# Side-chain changes in a minibinder against a Rhodospirillales thioesterase

The target was a thioesterase from Rhodospirillales.

Target sequence: MDTYFDYPFRITIQTRWGDNDMLGHLNNVVFHRCFEDIVTKFTQSSLGINWLNDPIYPVAVETQCTFFSELSWPEVIQAGLRAGHIGRSSVTYQLALFRESDLENASASGRFVHVYIARSDKRPTMIPNGIRTLIEAVACP

Starting binder sequence: GRRFTYREIFRIFLRQLHPVIRAHRARGDDPIFTLVLRPNRRTGTFLLIAIVDDGREVHRFAAEFRQEELDDALREFDRFLRELQ

Computed backbone of the complex, before any changes:
């Protein structure tokens, strides 16, 4: 399994006491929220996508989460994103969540697939060249 | 009934899964759980896949359902999860 440093795009996520279940560990729904947070951050901030107005925008066509170990408040989560396969209209994001104290072993991993569609007809369309270049900047070696 | 978003559907299944993961870990197991959801926007269906590796064998679940069949899919998933315990 790859480490935190194999993921070029990164965010830090603070855990919240209310995110723990009754046994003092984060609910797995919280892990999914964290994956959505890093994908949304990348898509909005790095790719500059405006889901409301852009003529071509990504939609989710697959969500996969794998859970290895528990996290608990007040641990800090270091989330990583990299691009895997980049097709004509699709991009696979590889995601991982690491606790601050263990950047060598992910607590969870994710695989999110987006397809770019045209707003006009909702059909898959080519990823705009400018966006493709930005996705390639976070691709796996 | 109520219509759920793609995100809400995924999280509903995760909520069902969480206590099972917790129970396996409390027994000293080191399980690996995978949950996958794929929408099919053309047919209006969802494919849910769960894979549970409990260190002894790999258990697999799959259900394809329309939104109005979500309660049925959840009952099938719950049955699968109970058999793991």
């Amino acid at each position: 399994m790859d480490t935190y440093f194999d993921y070029p795009f990164r965010i830090t996520i603070q855990t919240r006491w209310g995110d723990n279940d009754m046994l003092g560990h984060l609910n797995n729904v919280v892990f999914h929220r964290c994956f959505e947070d890093i994908v949304t951050k990348f898509t909005q901030s790095s790719l500059g996508i405006n889901w409301l107005n852009d003529p071509i925008y990504p939609v989710a066509v697959e969500t996969q989460c794998t859970f290895f170990s528990e996290l608990s408040w007040p641990e800090v989560i270091q989330a990583g994103l990299r691009a895997g396969h980049i097709g004509r209209s699709s991009v696979t994001y590889q995601l991982a969540l690491f606790r601050e104290s263990d950047l060598e072993n992910a607590s969870a991993s994710g695989r999110f697939v987006h397809v770019y569609i045209a707003r006009s007809d909702k059909r898959p369309t080519m990823i705009p060249n400018g966006i493709r270049t930005l996705i390639e900047a976070v691709a796996c070696p | 009934g109520r219509r759920f978003t793609y995100r809400e559907i995924f999280r509903i299944f995760l909520r069902q899964l969480h206590p099972v993961i917790r129970a396996h870990r409390a027994r000293g197991d080191d399980p690996i759980f995978t949950l996958v959801l794929r929408p099919n926007r053309r047919t209006g269906t969802f494919l849910l896949i769960a894979i549970v590796d409990d260190g002894r064998e790999v258990h697999r679940f799959a259900a394809e359902f329309r939104q109005e069949e979500l309660d049925d899919a959840l009952r099938e998933f719950d049955r699968f999860l109970r058999e793991l315990q």

All structures and shifts in binding described here were computed, not measured.

## R15K/F33E/L37T

For R15K/F33E/L37T, predicted binding was far lower than for the parent, the starting design. In the parent's first strand, F33 and L37 had paired backbone to backbone with target F67 and T63, while R15 in its first helix only grazed target V29. The mutant could not be placed reliably on the target. Glutamate, a poorer strand former than phenylalanine, may have weakened the pairing.

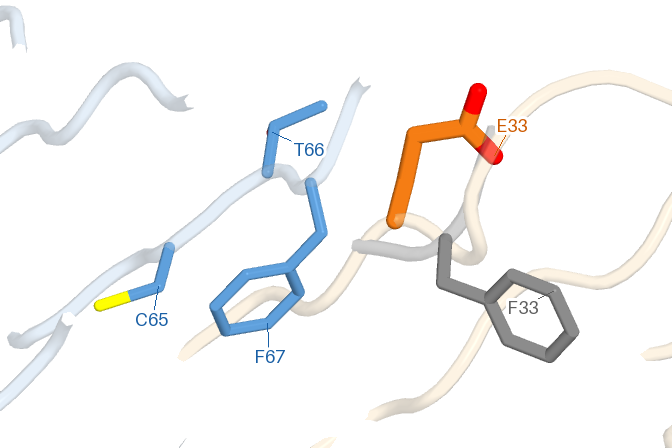
F33E overlaid on the parent's pose near target C65, T66 and F67, with the old side chain gray, the new one orange and target residues blue. Throughout, dashed lines are the polar contacts of just the one model drawn; a bond that most other predictions lack is treated as absent in the text.

## Y6I/R22H/V36P

Y6I/R22H/V36P was predicted to be strongly unfavorable for binding, and no dependable complex emerged. Binder Y6 had hydrogen-bonded to target T63, R22 had formed a salt bridge with target D21, and V36 had rested against target E62 and Q64. Proline lacks an amide hydrogen and constrains the backbone, so it plausibly distorted the pairing strand.

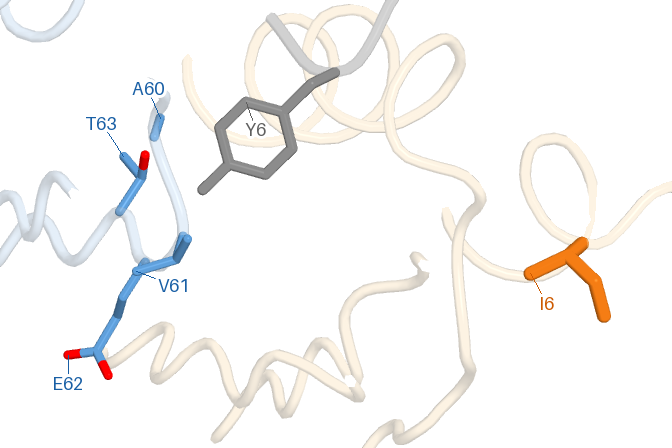
Y6I overlaid on the parent's pose beside target A60 to T63.

## H18F/R25Y/L35Y

The H18F/R25Y/L35Y change seemed to hurt modelled binding badly. Binder F18 lay against target L26, N27 and N28 but could not make histidine's hydrogen bonds to D21 and N28. Binder Y25 lacked arginine's salt bridge to target E70, while Y35 stayed paired with target C65. The lost polar contacts may have contributed, though no single change was isolated.

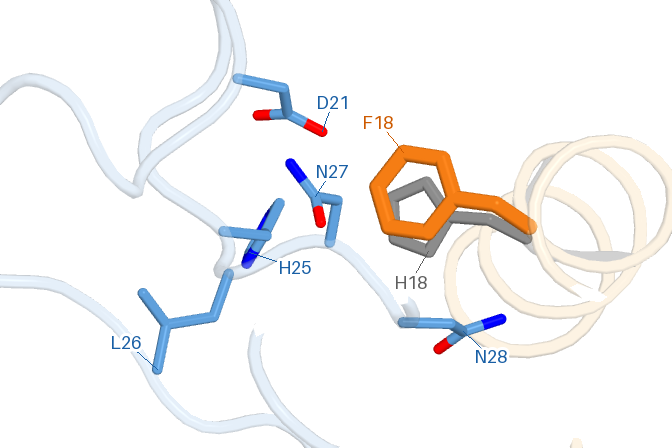
H18F with target D21, L26, N27 and N28.

## L14F/R25G/R38V

Under L14F/R25G/R38V, predicted affinity moved sharply downward, and the binder's position became uncertain. Binder L14 had nestled among target N28, V29, H32 and F67, where a phenyl ring may have been too bulky. The other changes removed the arginines that had bridged to target E70 and E62.

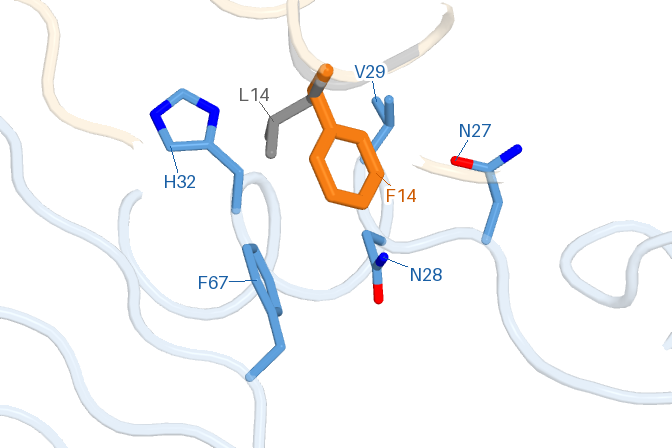
L14F overlaid on the parent's pose among target N28, V29, H32 and F67.

## Y6F/F10Y/L35N

For Y6F/F10Y/L35N, computed binding was much lower, with no trustworthy bound structure. Binder F10 had sat against target H32, T63 and C65, and L35 had paired with the backbone of that cysteine. An added hydroxyl and amide may have been costly to bury there.

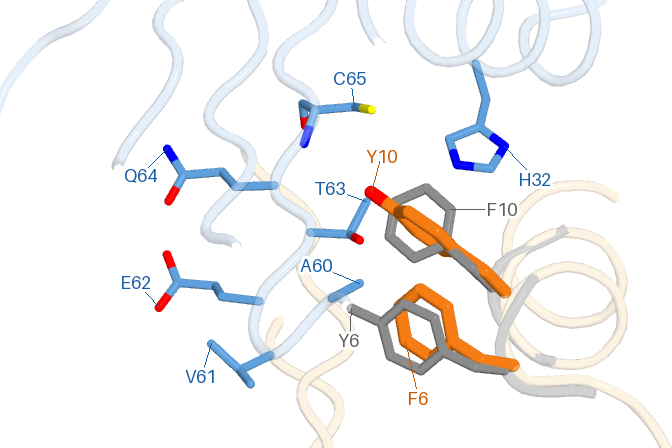
F10Y and Y6F overlaid on the parent's pose near target H32, A60, T63 and C65.

## Y6W/R11N/L37S

Y6W/R11N/L37S was roughly neutral for predicted binding, and the parent was retained. Binder W6 made no persistent contact, whereas tyrosine had engaged target A60 and T63. Binder N11 lost the salt bridge to target E36 but still touched V29 and hydrogen-bonded to H32, and binder S37 stayed paired with target T63. The three original side chains therefore appeared replaceable.

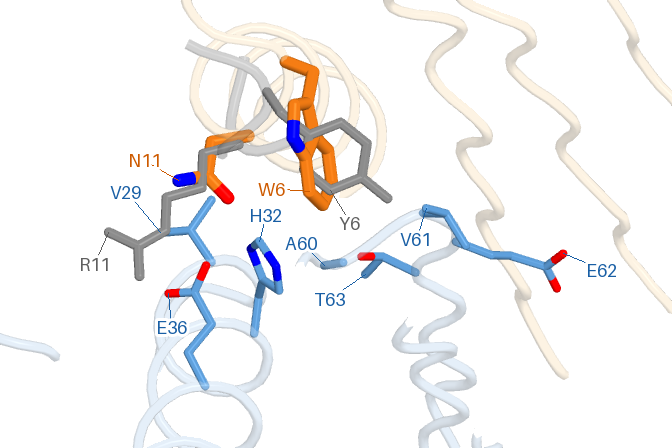
R11N and Y6W with target V29, H32, E36, A60 and T63.

## F10M/L14S/R25L

The F10M/L14S/R25L change seemed to hurt predicted binding severely, leaving no convincing placement. Binder F10 and L14 had flanked target H32, and R25 had reached the target loop from F68 to E70. Flexible methionine and small, polar serine probably gave the helix a poorer hydrophobic face.

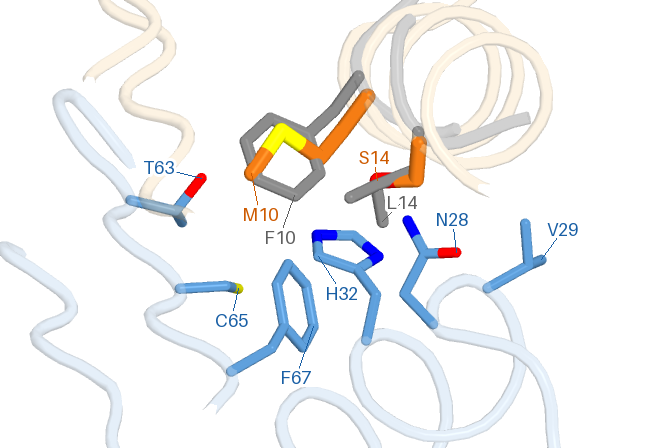
L14S and F10M with target N28, V29, H32, C65 and F67.

## I21K/R22K/I32F

Under I21K/R22K/I32F, expected affinity fell steeply, and the complex could not be modelled with confidence. Binder I21 and I32 had leaned on target F67 and F68, respectively. Lysine preserved the charge facing target D21 at binder position 22, but at 21 it introduced a charge into a nonpolar contact, a possible cause of the loss.

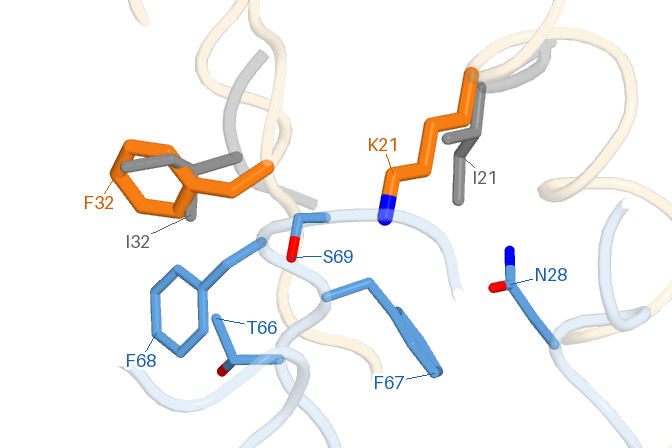
I32F and I21K overlaid on the parent's pose near target N28, F67 and F68.

## R15A/I32H/R41K

For R15A/I32H/R41K, modelled binding was far lower. Binder A15, like arginine, only brushed target V29, and the binder's new H32 still met target F68. Binder K41 lost arginine's hydrogen bond to the backbone of target A60. That loss and a more polar partner for F68 may have outweighed the contacts binder R22 gained with target H25 and E70.

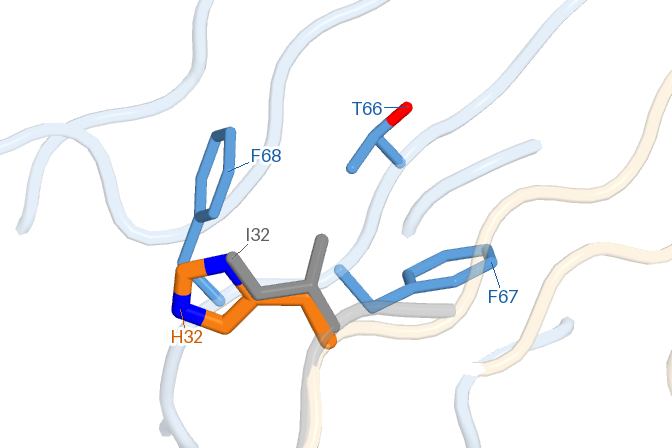
I32H with target T66, F67 and F68.

## R7E/F33R/V36R

R7E/F33R/V36R was computed to be highly unfavorable for binding, and no reliable arrangement was found. Binder R7 had formed a salt bridge with target E36, so glutamate probably turned attraction into repulsion. The arginines also replaced two hydrophobic residues in the strand that had run alongside target E62 to F67.

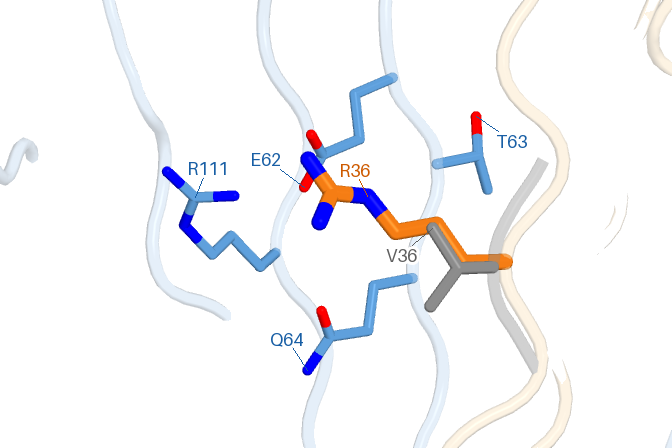
V36R overlaid on the parent's pose near target E62, Q64 and R111.

## F10H/L35M/R38N

The F10H/L35M/R38N change seemed to hurt computed binding greatly, and the mutant's contacts were unresolved. Histidine offered a smaller, more polar ring where binder F10 had covered target H32, T63 and C65. Neutral N38 could not reproduce the salt bridge to target E62, which may have added to the cost.

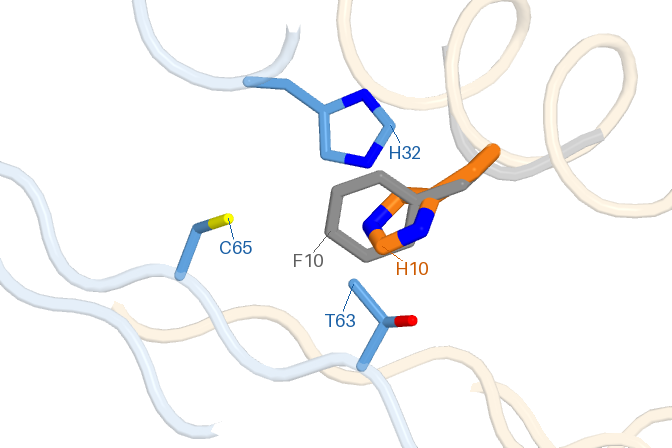
F10H overlaid on the parent's pose beside target H32, T63 and C65.

## Y6H/R11E/R25W

Under Y6H/R11E/R25W, predicted affinity moved upward, and this mutant became the parent. Binder W25 gave up arginine's hydrogen bond and salt bridge but spread across target F67, F68, S69 and E70, suggesting that this stretch suited a broad aromatic ring. Binder E11 bridged to target R33 instead of E36 and kept the hydrogen bond to H32, while binder H6 still hydrogen-bonded to target T63. Binder R15 and I21 also settled against target V29 and N28, respectively. The gain could not be assigned to any one change.

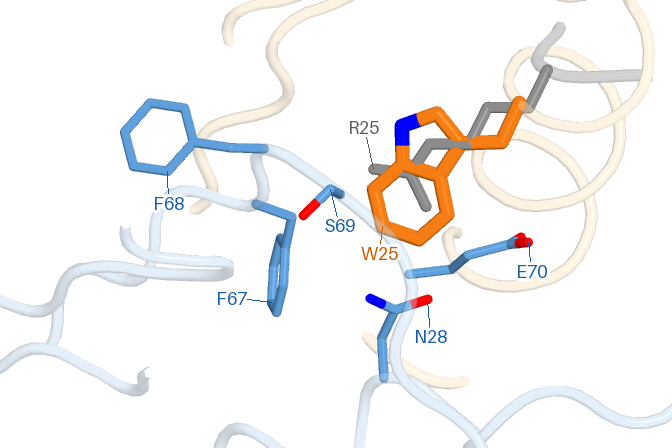
R25W with target N28 and F67 to E70.

## F10L/L14I/L35K

For F10L/L14I/L35K, predicted binding was far below that of the new parent, and no credible complex formed. The helix positions facing target V29, H32 and C65 stayed hydrophobic but changed shape, while binder position 35, previously paired with target C65, acquired a charge. Either a poorer fit or that charge could have been responsible.

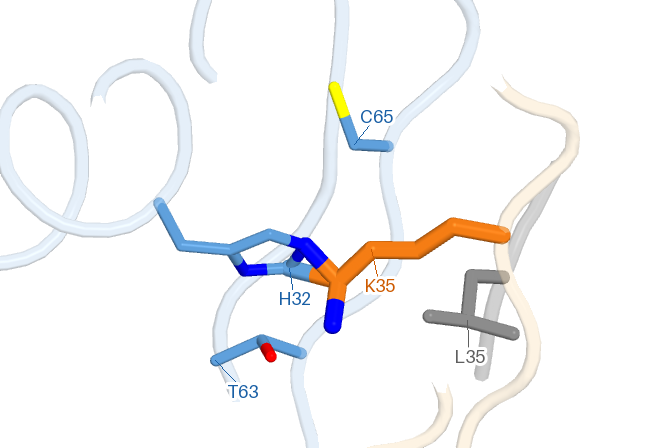
L35K with target H32, T63 and C65.

## F33A/L35F/V36A

F33A/L35F/V36A was very unfavorable for modelled binding. Backbone pairing with target F67 and C65 survived, but binder A36 no longer reached target E62. In the binder's helix, I21 lost contact with target N28 and F67, and H18 lost a hydrogen bond to target N28. The strand's side chains may thus have helped position the helix.

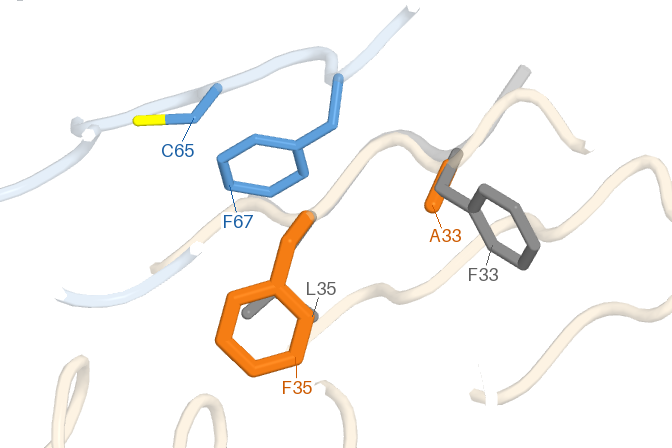
F33A and L35F with target C65 and F67.

## H6F/L14V/F33L

The H6F/L14V/F33L change seemed to hurt expected binding considerably. Binder F6 could not hydrogen-bond to target T63, the shorter V14 fell short of target F67, and E11 lost its hydrogen bond to target H32. Binder L33 remained paired. Since the Y6W-containing mutant had shed its position 6 contacts at little cost, the changes at 14 and 33 were perhaps likelier causes.

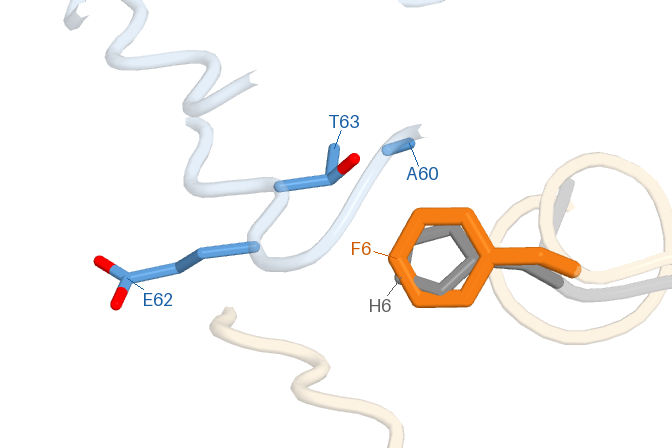
H6F with target A60, E62 and T63.

## P31N/I32M/R38N

Under P31N/I32M/R38N, computed affinity dropped markedly. Binder position 31 remained peripheral, and M32 touched target T66 as well as F68. Binder N38 stayed against target E62 without the salt bridge, and V36 lost its contact with that glutamate. A weaker hold on E62 was a plausible cause, as was a binder loop loosened by the removal of proline.

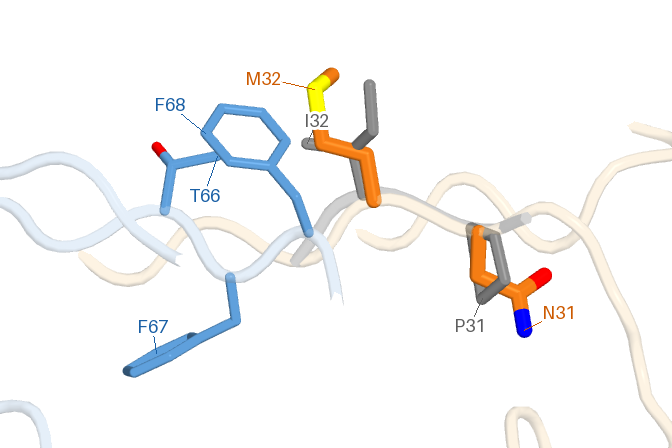
I32M and P31N with target T66, F67 and F68.

## H18S/V36T/P39L

For H18S/V36T/P39L, predicted binding was higher, and all three changes were kept. Binder L39, which had the amide hydrogen that proline lacked, extended the backbone pairing to target V61. Binder T36 preserved valine's branched shape and contacts while adding a hydrogen bond to target Q64. Binder S18 let go of target D21 and N27 but, unlike the earlier phenylalanine, kept the hydrogen bonds to N28, suggesting that N28 was the more important partner. The individual contributions were not separated.

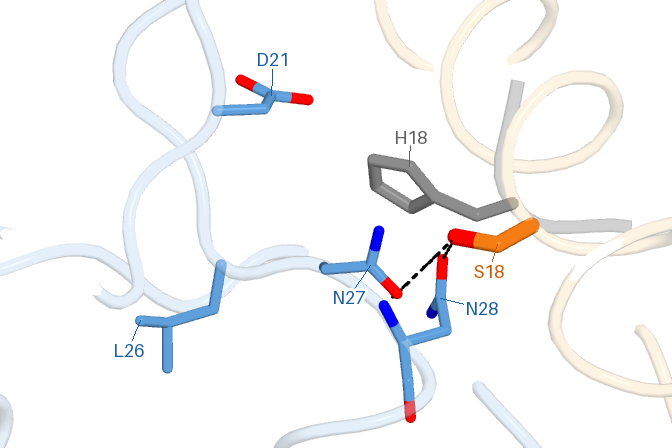
H18S with target D21, L26, N27 and N28.

## The final design and the target's preferences

The best design overall carried Y6H/R11E/H18S/R25W/V36T/P39L. Its interface was modelled with confidence, and it was predicted to bind better than the starting design.

Final binder sequence: GRRFTHREIFEIFLRQLSPVIRAHWARGDDPIFTLTLRLNRRTGTFLLIAIVDDGREVHRFAAEFRQEELDDALREFDRFLRELQ

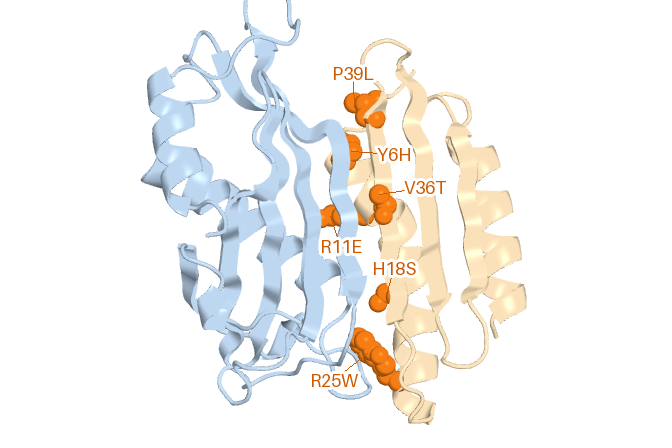
The final complex, with the target pale blue, the binder pale orange and side chains differing from the start as orange spheres.

The predictions favored a binder strand whose positions 33, 35, 37 and 39 paired with the backbones of target F67, C65, T63 and V61. Between these positions, threonines at 34 and 36 hydrogen-bonded to target T66 and Q64, and arginine at 38 met target E62. Nonpolar I32 covered target F68, and R41 contacted target V59, V61 and K122.

On the helix, they favored hydrophobic F10, L14 and I21 over the target surface around V29, H32, C65 and F67, a hydrogen-bonding residue at 18 for target N28, and tryptophan at 25 for target F67 to E70. Binder arginines at 7 and 22 faced acidic target E36 and D21. Binder positions 6, 11 and 37 were more permissive, although every residue tried at 11 could hydrogen-bond to target H32.

Because changes always came in groups, the features to avoid were inferred. The predictions disfavored proline within the pairing strand, added polarity or altered shape at binder positions 10, 14, 21, 32, 33 and 35, and loss of the positive charges facing target D21, E36 and E62.